# Shaping a minibinder against an ArsR-type helix-turn-helix protein

The target is an HTH arsR-type domain-containing protein. Its binding site combines a helical surface with neighbouring strands and a loop.

Target sequence: MENKYQNNAKVFKALCDPNRLMIMEMLQSGERCACEILEDLQIGQSTLSHHMKILCDSGLVDSRREGKWMYYSINKEGCEAAKNLLDEITSQKESNNVGGQKCEC

Starting binder, 78 residues: DSKKEKALKIIDEYIELFEEDDPPLAEFFKEIRELLENGEFSPETVKEAMNEYVKENPDNSDFIEFELDYILSVYEDN

Here is the predicted structure of the unmutated complex.
Amino acid sequence: MENKYQNNAKVFKALCDPNRLMIMEMLQSGERCACEILEDLQIGQSTLSHHMKILCDSGLVDSRREGKWMYYSINKEGCEAAKNLLDEITSQKESNNVGGQKCEC
Amino acid sequence: DSKKEKALKIIDEYIELFEEDDPPLAEFFKEIRELLENGEFSPETVKEAMNEYVKENPDNSDFIEFELDYILSVYEDN
């Protein structure tokens, strides 16, 4: 059972890898075939499949199958949600909770 | 056989890649590995294993279906 913190962490975990950041940049120009991504990153197919599953599970990337190849594209709604999530969790609120003063244990 | 060895390599890579991220998925690939070693690796047996797995892991159905088709094609290739 996943709570909201576990679900939200998937988004940031998906971006917390240099190869996945490079993949996201490649997808900015449009849909790409797995073969093109493999050539550019020079990684193994199993490693790419693992990266892409993480990106797809996070909602940032869509996949479609055509024959023996997978094609990937940016999920616009998922990326917008991720930007909103970051904005929400980094919003500063007034000191209506003073739990940062001192802890008496 | 070289084809069996290639399929085993792919399966072992998935086990290693997923064992921390998604232990149920890594366990599933261990089951697929046993089918291959026991000579029971076929489109029929793979589909049965997949159907049991996706009952508890429905979000992974597309990933598993694609990857098992790929592994089958490597095993049966040539």

The target's helical surface includes Gln45, Ser46, Thr47, Ser49, His50, Lys53 and Asp57, while its strands and loop present Arg65, Lys68 and Met70. The binder meets them mainly through helices 1 and 4.

All structures and effects here come from computed predictions, not measurements. Each design is compared with the baseline, the best design so far, and its mutations carry forward only if it improves on that baseline.

## Helix 4 and the target's strands

What is your verdict on p.Phe66Gln: a help, a hindrance, or neither for binding? A hindrance, by prediction. Binder Phe66 lies against target Arg65, Lys68, Trp69 and Met70, whereas glutamine keeps only Met70. Binder Tyr14 and Leu25 also lose contacts. A flexible amide probably covers this patch less well than a broad ring.

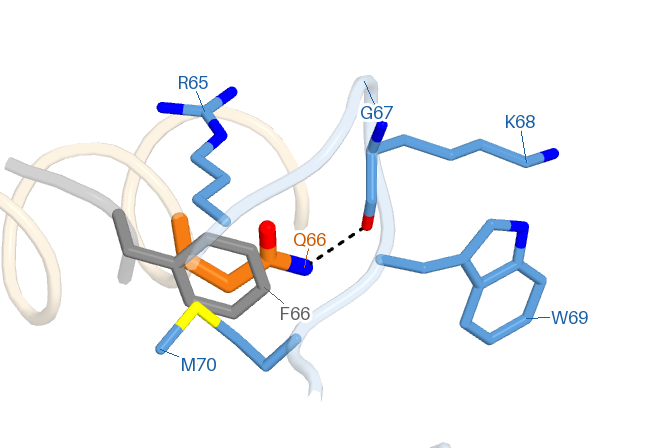
Here p.Phe66Gln appears with the old side chain gray, the new one orange, and target Arg65, Gly67, Lys68, Trp69 and Met70 blue. Each close-up shows one of several predicted models, with close polar atoms joined by dashes; the text counts only contacts that most of the models share.

Would p.Asp69Gln make the binder better? Probably not; it looks worse in the model. The salt bridge to target Arg65 becomes a hydrogen bond, suggesting that the negative charge contributes something polarity alone cannot.

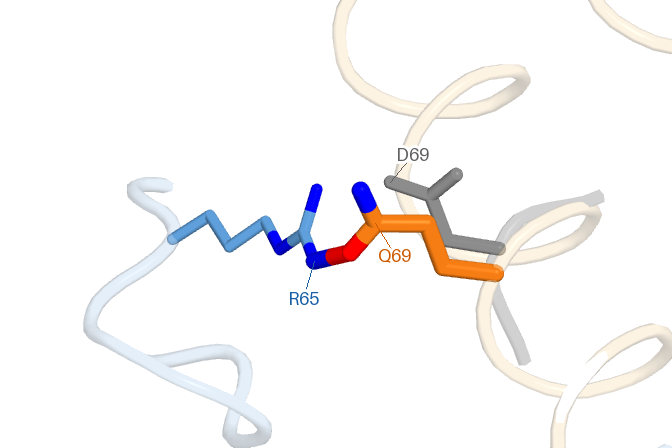
The mutation p.Asp69Gln is shown beside target Arg65.

## Along helix 1

Will the target be bound less tightly after p.Asp12Glu? No, about equally tightly, the prediction says. Neither acid makes lasting contact with the target, so the extra length seems immaterial. The baseline keeps Asp12.

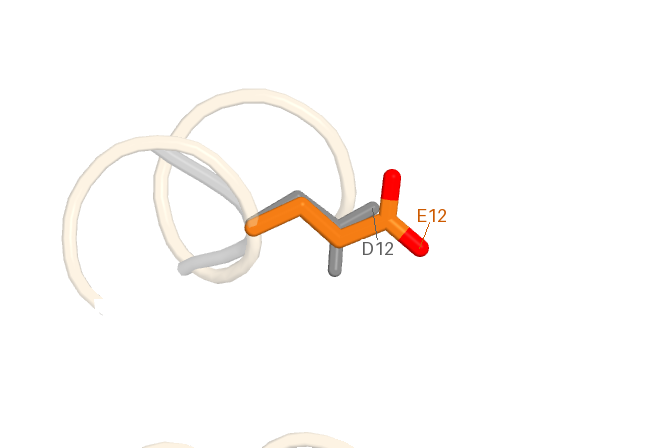
The mutation p.Asp12Glu is shown with no target residue near enough to draw.

Is p.Leu17Tyr tolerated without loss of affinity? No, predicted affinity is lost. Binder Leu17 rests against target Ser46 and His50, with a backbone hydrogen bond to the latter. Tyrosine keeps the packing but bonds to target Thr47 instead. Binder Asp62 and Glu65 gain contacts with target Arg65, while binder Tyr14, Leu25 and Phe66 lose some of theirs. The larger ring may shift the whole fit.

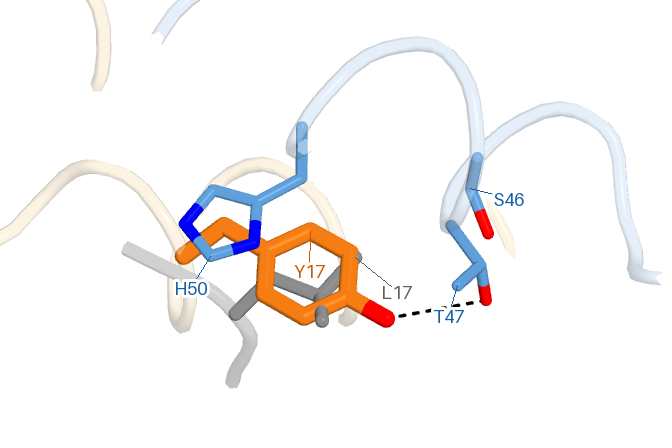
The mutation p.Leu17Tyr is shown with target Ser46, Thr47 and His50.

What is your best estimate: does p.Ile10Thr/p.Tyr14Ser/p.Leu17Gln strengthen, weaken or preserve binding? It weakens it, by the computed estimate. Binder position 10 only grazes target Ser46 either way. Serine gives up the tyrosine's packing and its hydrogen bond to target Ser49, while glutamine trades packing against target Ser46 for a bond to Thr47. Binder Glu13 also lets go of that serine. Thinner coverage there may explain the result, though no mutation is isolated.

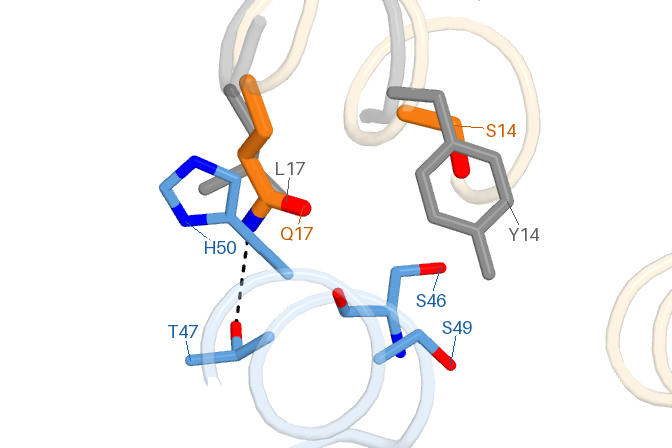
The mutations p.Tyr14Ser/p.Leu17Gln are shown with target Ser46, Thr47, Ser49 and His50.

## Across the target's helix and strands

Assuming p.Tyr70Arg were built, would it beat the baseline at binding? Most likely, yes, according to the model. Tyrosine packs against and hydrogen-bonds to target Gln45. Arginine keeps the packing and bonds to target Ser46 instead, perhaps helped by its long, flexible chain. Arg70 joins the baseline.

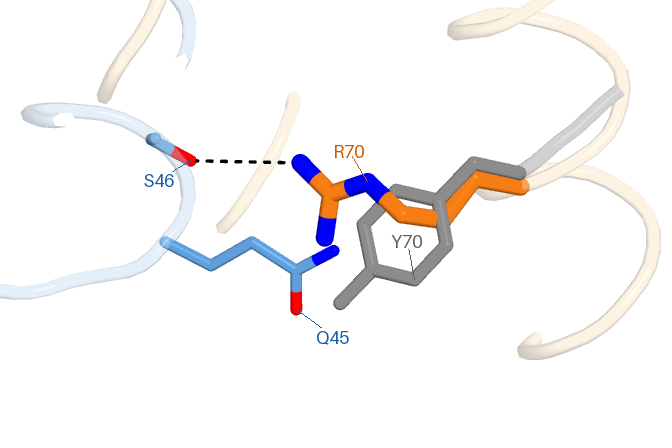
The mutation p.Tyr70Arg is shown with target Gln45 and Ser46.

Is p.Phe18Tyr/p.Asp21Leu/p.Phe66Tyr a help, a hindrance, or neither? A large predicted hindrance. In the baseline, Phe18 lies against target His50 and Lys53, and Asp21 hydrogen-bonds to that histidine. Leucine's side chain cannot make this bond, and both mutated rings gain hydroxyls that may be costly to bury. The model finds no reliable binding arrangement, so the cause stays uncertain.

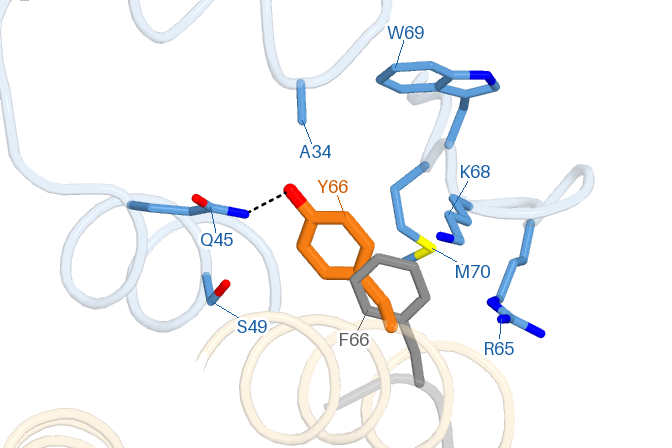
The mutation p.Phe66Tyr is shown with target residues including Gln45, Arg65, Lys68, Trp69 and Met70.

Would p.Asp21Ile/p.Glu67Phe improve the binder? Probably not; it looks far worse, and its modelled placement is uncertain. The original acids hydrogen-bond to target His50 and Ser49, respectively. Hydrophobic replacements may leave those polar groups without partners.

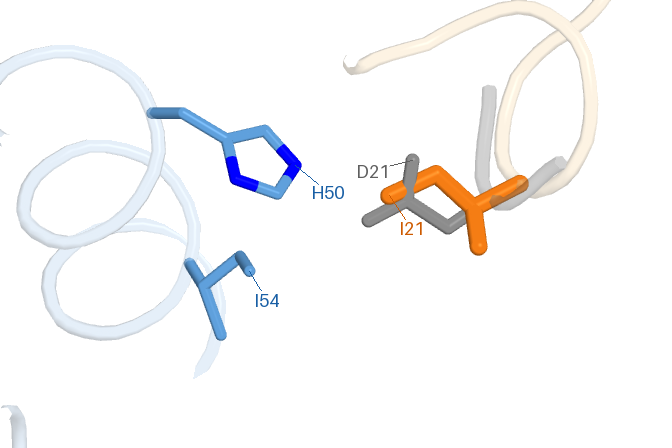
The mutation p.Asp21Ile is overlaid on the baseline's pose beside target His50 and Ile54.

Will the target be held less tightly after p.Phe66Ile? Yes, less tightly, by prediction. Isoleucine still meets target Arg65, Lys68 and Met70 but misses Trp69, and a new salt bridge from binder Glu65 to target Arg65 does not compensate. The ring's shape and reach seem to matter beyond hydrophobicity.

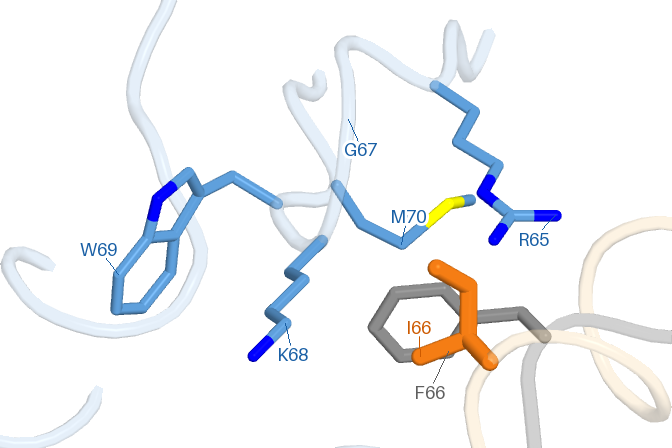
The mutation p.Phe66Ile is shown with target Arg65, Lys68, Trp69 and Met70.

Does affinity survive p.Leu17Met/p.Asp21Thr/p.Phe63Leu? No, a large loss is predicted. The mutations alter the binder's packing and hydrogen bonding around target His50 and remove the ring resting against target Ser49 and Lys53. Without a dependable model of the complex, the contacts cannot say which matters most.

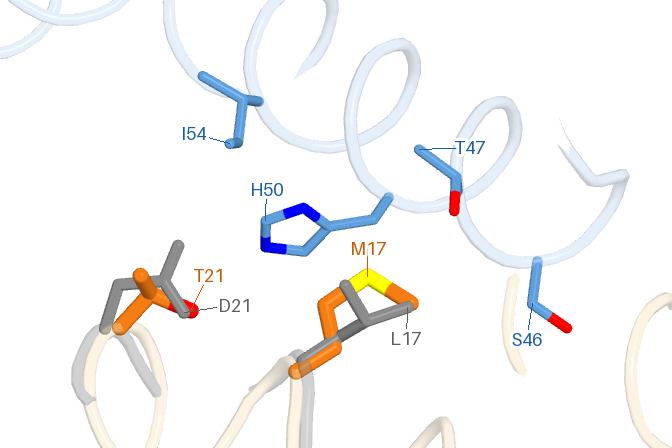
The mutations p.Leu17Met/p.Asp21Thr are overlaid on the baseline's pose beside target Ser46, Thr47, His50 and Ile54.

Would you estimate that p.Glu13Ser/p.Phe66Ala/p.Glu67Tyr strengthens, weakens or preserves binding? It weakens it greatly, by the model's estimate, and the docking becomes unclear. The baseline's glutamates hydrogen-bond to target Ser46 and Ser49, and alanine is much smaller than the ring it replaces. Separate parts of the interface probably suffer together.

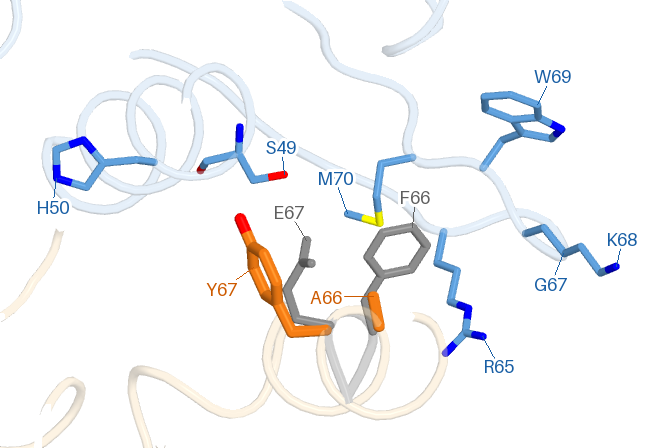
The mutations p.Phe66Ala/p.Glu67Tyr are overlaid on the baseline's pose near target Ser49, His50, Arg65 and Met70.

If p.Glu13Leu/p.Phe18His/p.Arg70Trp were built, would it outdo the baseline? Probably not; it is predicted to fall far short. The design replaces side chains that hydrogen-bond to target Ser46 and offers target His50 and Lys53 a smaller, more polar ring. Any of these could hurt, but no trustworthy arrangement emerges to show how.

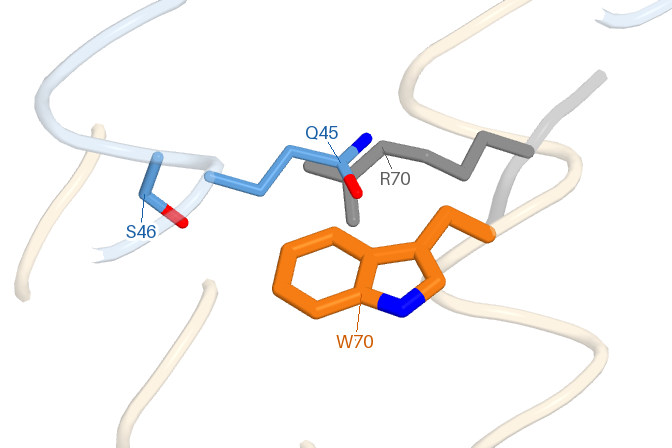
The mutation p.Arg70Trp is shown with target Gln45 and Ser46.

How would you judge p.Tyr14Lys/p.Phe18Leu: help, hindrance, or neither? A severe hindrance in the model, which cannot settle where the binder sits. The original rings together cover target Ser46, Ser49, His50 and Lys53. Lost packing or the added positive charge could be responsible.

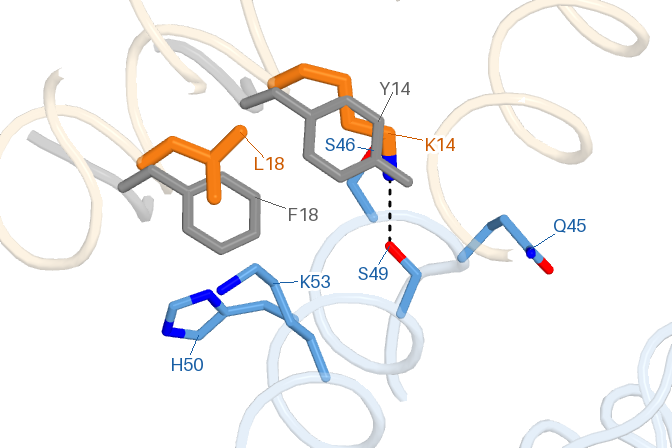
The mutations p.Tyr14Lys/p.Phe18Leu are shown with target Gln45, Ser46, Ser49, His50 and Lys53.

## Around target Lys53 and Met70

Would p.Asp22Trp make a better binder? Probably not; it looks far worse, with no convincing modelled complex. Asp22, in a binder loop, forms a salt bridge with target Lys53. Tryptophan removes the charge and adds bulk, and either could explain the drop.

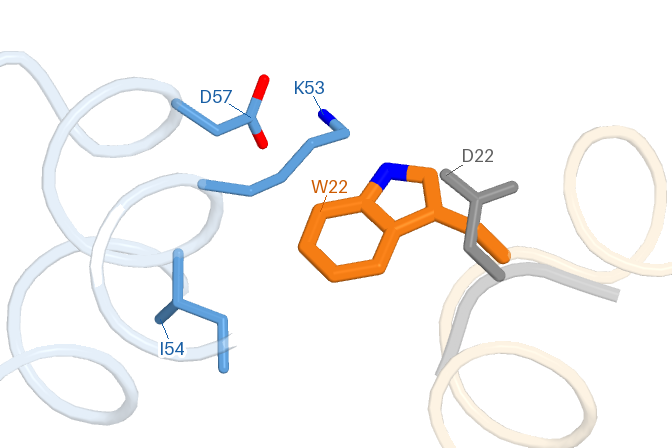
The mutation p.Asp22Trp is shown with target Lys53, Ile54 and Asp57.

Will the target be bound less tightly after p.Asp62Ile/p.Asp77Gly? No, more tightly, by prediction. Neither aspartate has a stable target contact. Isoleucine now leans against target Met70, glycine stays unengaged, and binder Asn60 gains packing against target Lys53. The new hydrophobic contact is a plausible cause, although the mutations are not tested separately. Both enter the baseline.

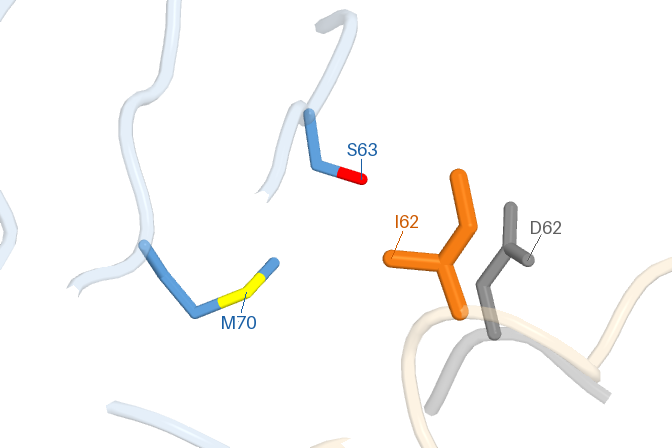
The mutation p.Asp62Ile is shown with target Ser63 and Met70.

Is p.Phe66Glu tolerated with affinity intact? No, predicted affinity falls sharply. Where the ring packed broadly, glutamate only brushes target Arg65 and Met70, and binder Asn60 loses its packing against target Lys53. Despite its positive charges, the patch around target Arg65 appears to prefer a broad nonpolar partner at this position.

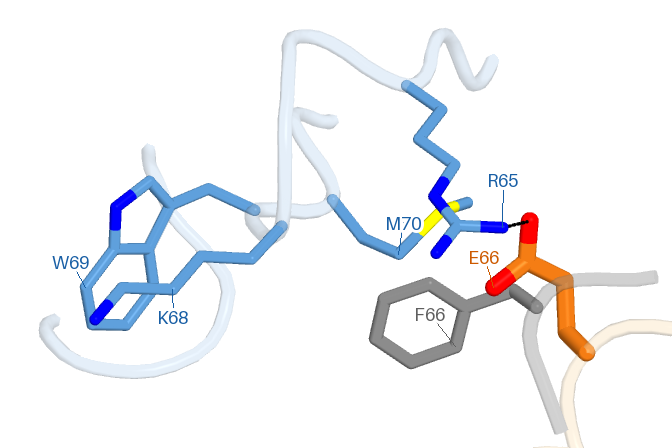
The mutation p.Phe66Glu is shown with target Arg65, Lys68, Trp69 and Met70.

Do you expect p.Asn60Asp to strengthen, weaken or preserve binding? It strengthens it, by the computed estimate. A hydrogen bond to target Lys53 becomes a salt bridge, with packing retained. That attraction apparently outweighs the like charge of nearby target Asp57. The baseline adopts Asp60.

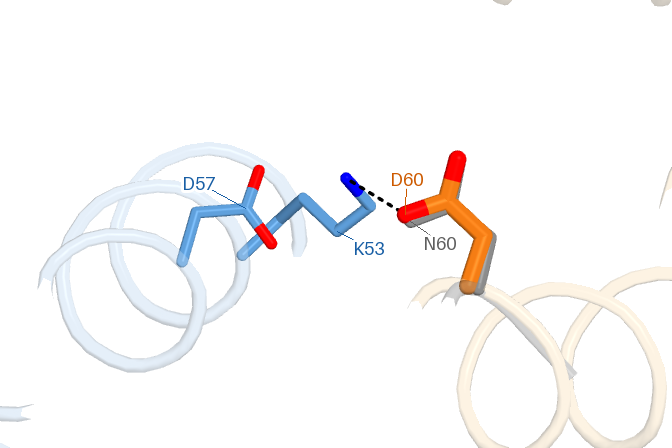
The mutation p.Asn60Asp is shown with target Lys53 and Asp57.

## Target Ser46 and the binder's scaffold

Assuming p.Tyr14Leu/p.Glu37Val/p.Tyr53His were built, would it beat the baseline at binding? Most likely, yes, the model predicts. Leucine keeps the packing against target Ser46 but gives up the tyrosine's contacts with target Ser49. Binder positions 37 and 53 have no lasting target contact before or after. Binder Phe66 gains target Gln45 while leaving Lys68 and Trp69, and binder Asp60 loses its packing against target Lys53. These contacts do not clearly explain the gain. All three mutations carry forward.

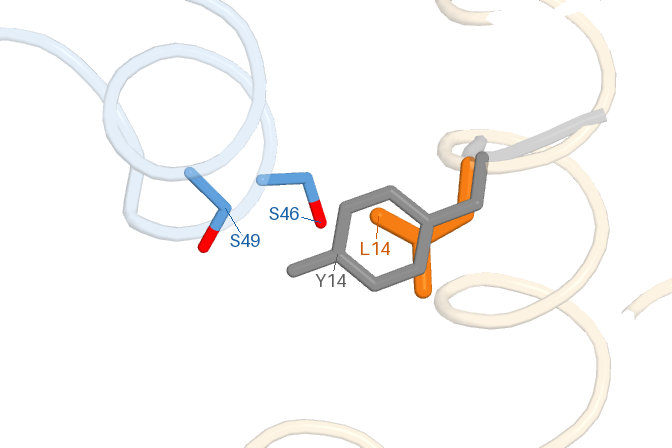
The mutation p.Tyr14Leu is shown with target Ser46 and Ser49.

## The whole interface

The best design overall carries p.Tyr14Leu/p.Glu37Val/p.Tyr53His/p.Asn60Asp/p.Asp62Ile/p.Tyr70Arg/p.Asp77Gly. It is predicted to bind far better than the start, with a confidently modelled interface.

Final sequence: DSKKEKALKIIDELIELFEEDDPPLAEFFKEIRELLVNGEFSPETVKEAMNEHVKENPDDSIFIEFELDRILSVYEGN

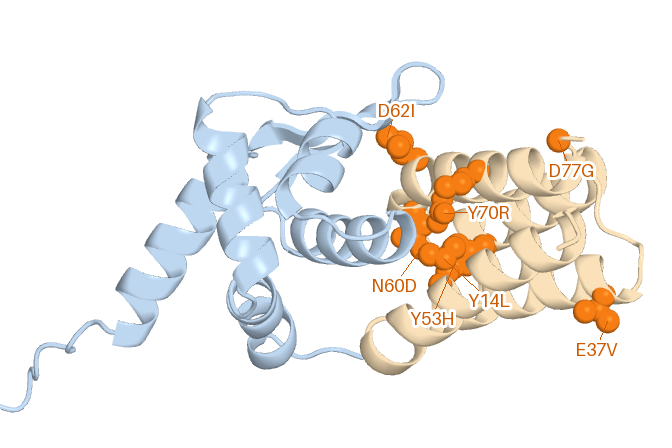
The final complex shows the target in pale blue, the binder in pale orange, and side chains that differ from the start as orange spheres.

At the target's strands, the predictions favor phenylalanine at binder position 66 and an acid at 69 to pair with target Arg65. A hydrophobic residue at binder position 62, against target Met70, probably helps too. Around target Lys53, they favor aspartates at binder positions 22 and 60.

Along the target's helix, they favor binder Leu17 for packing and Arg70 for reaching target Ser46. Binder Leu14, Phe18 and Phe63 supply further nonpolar cover, while Glu13, Asp21 and Glu67 supply hydrogen bonds, though the evidence for these comes only from combined mutations.

The predictions argue against glutamine, isoleucine or especially glutamate at binder position 66, bulky rings at 17 or 22, neutralizing the acids that form salt bridges, and replacing several established contact residues at once.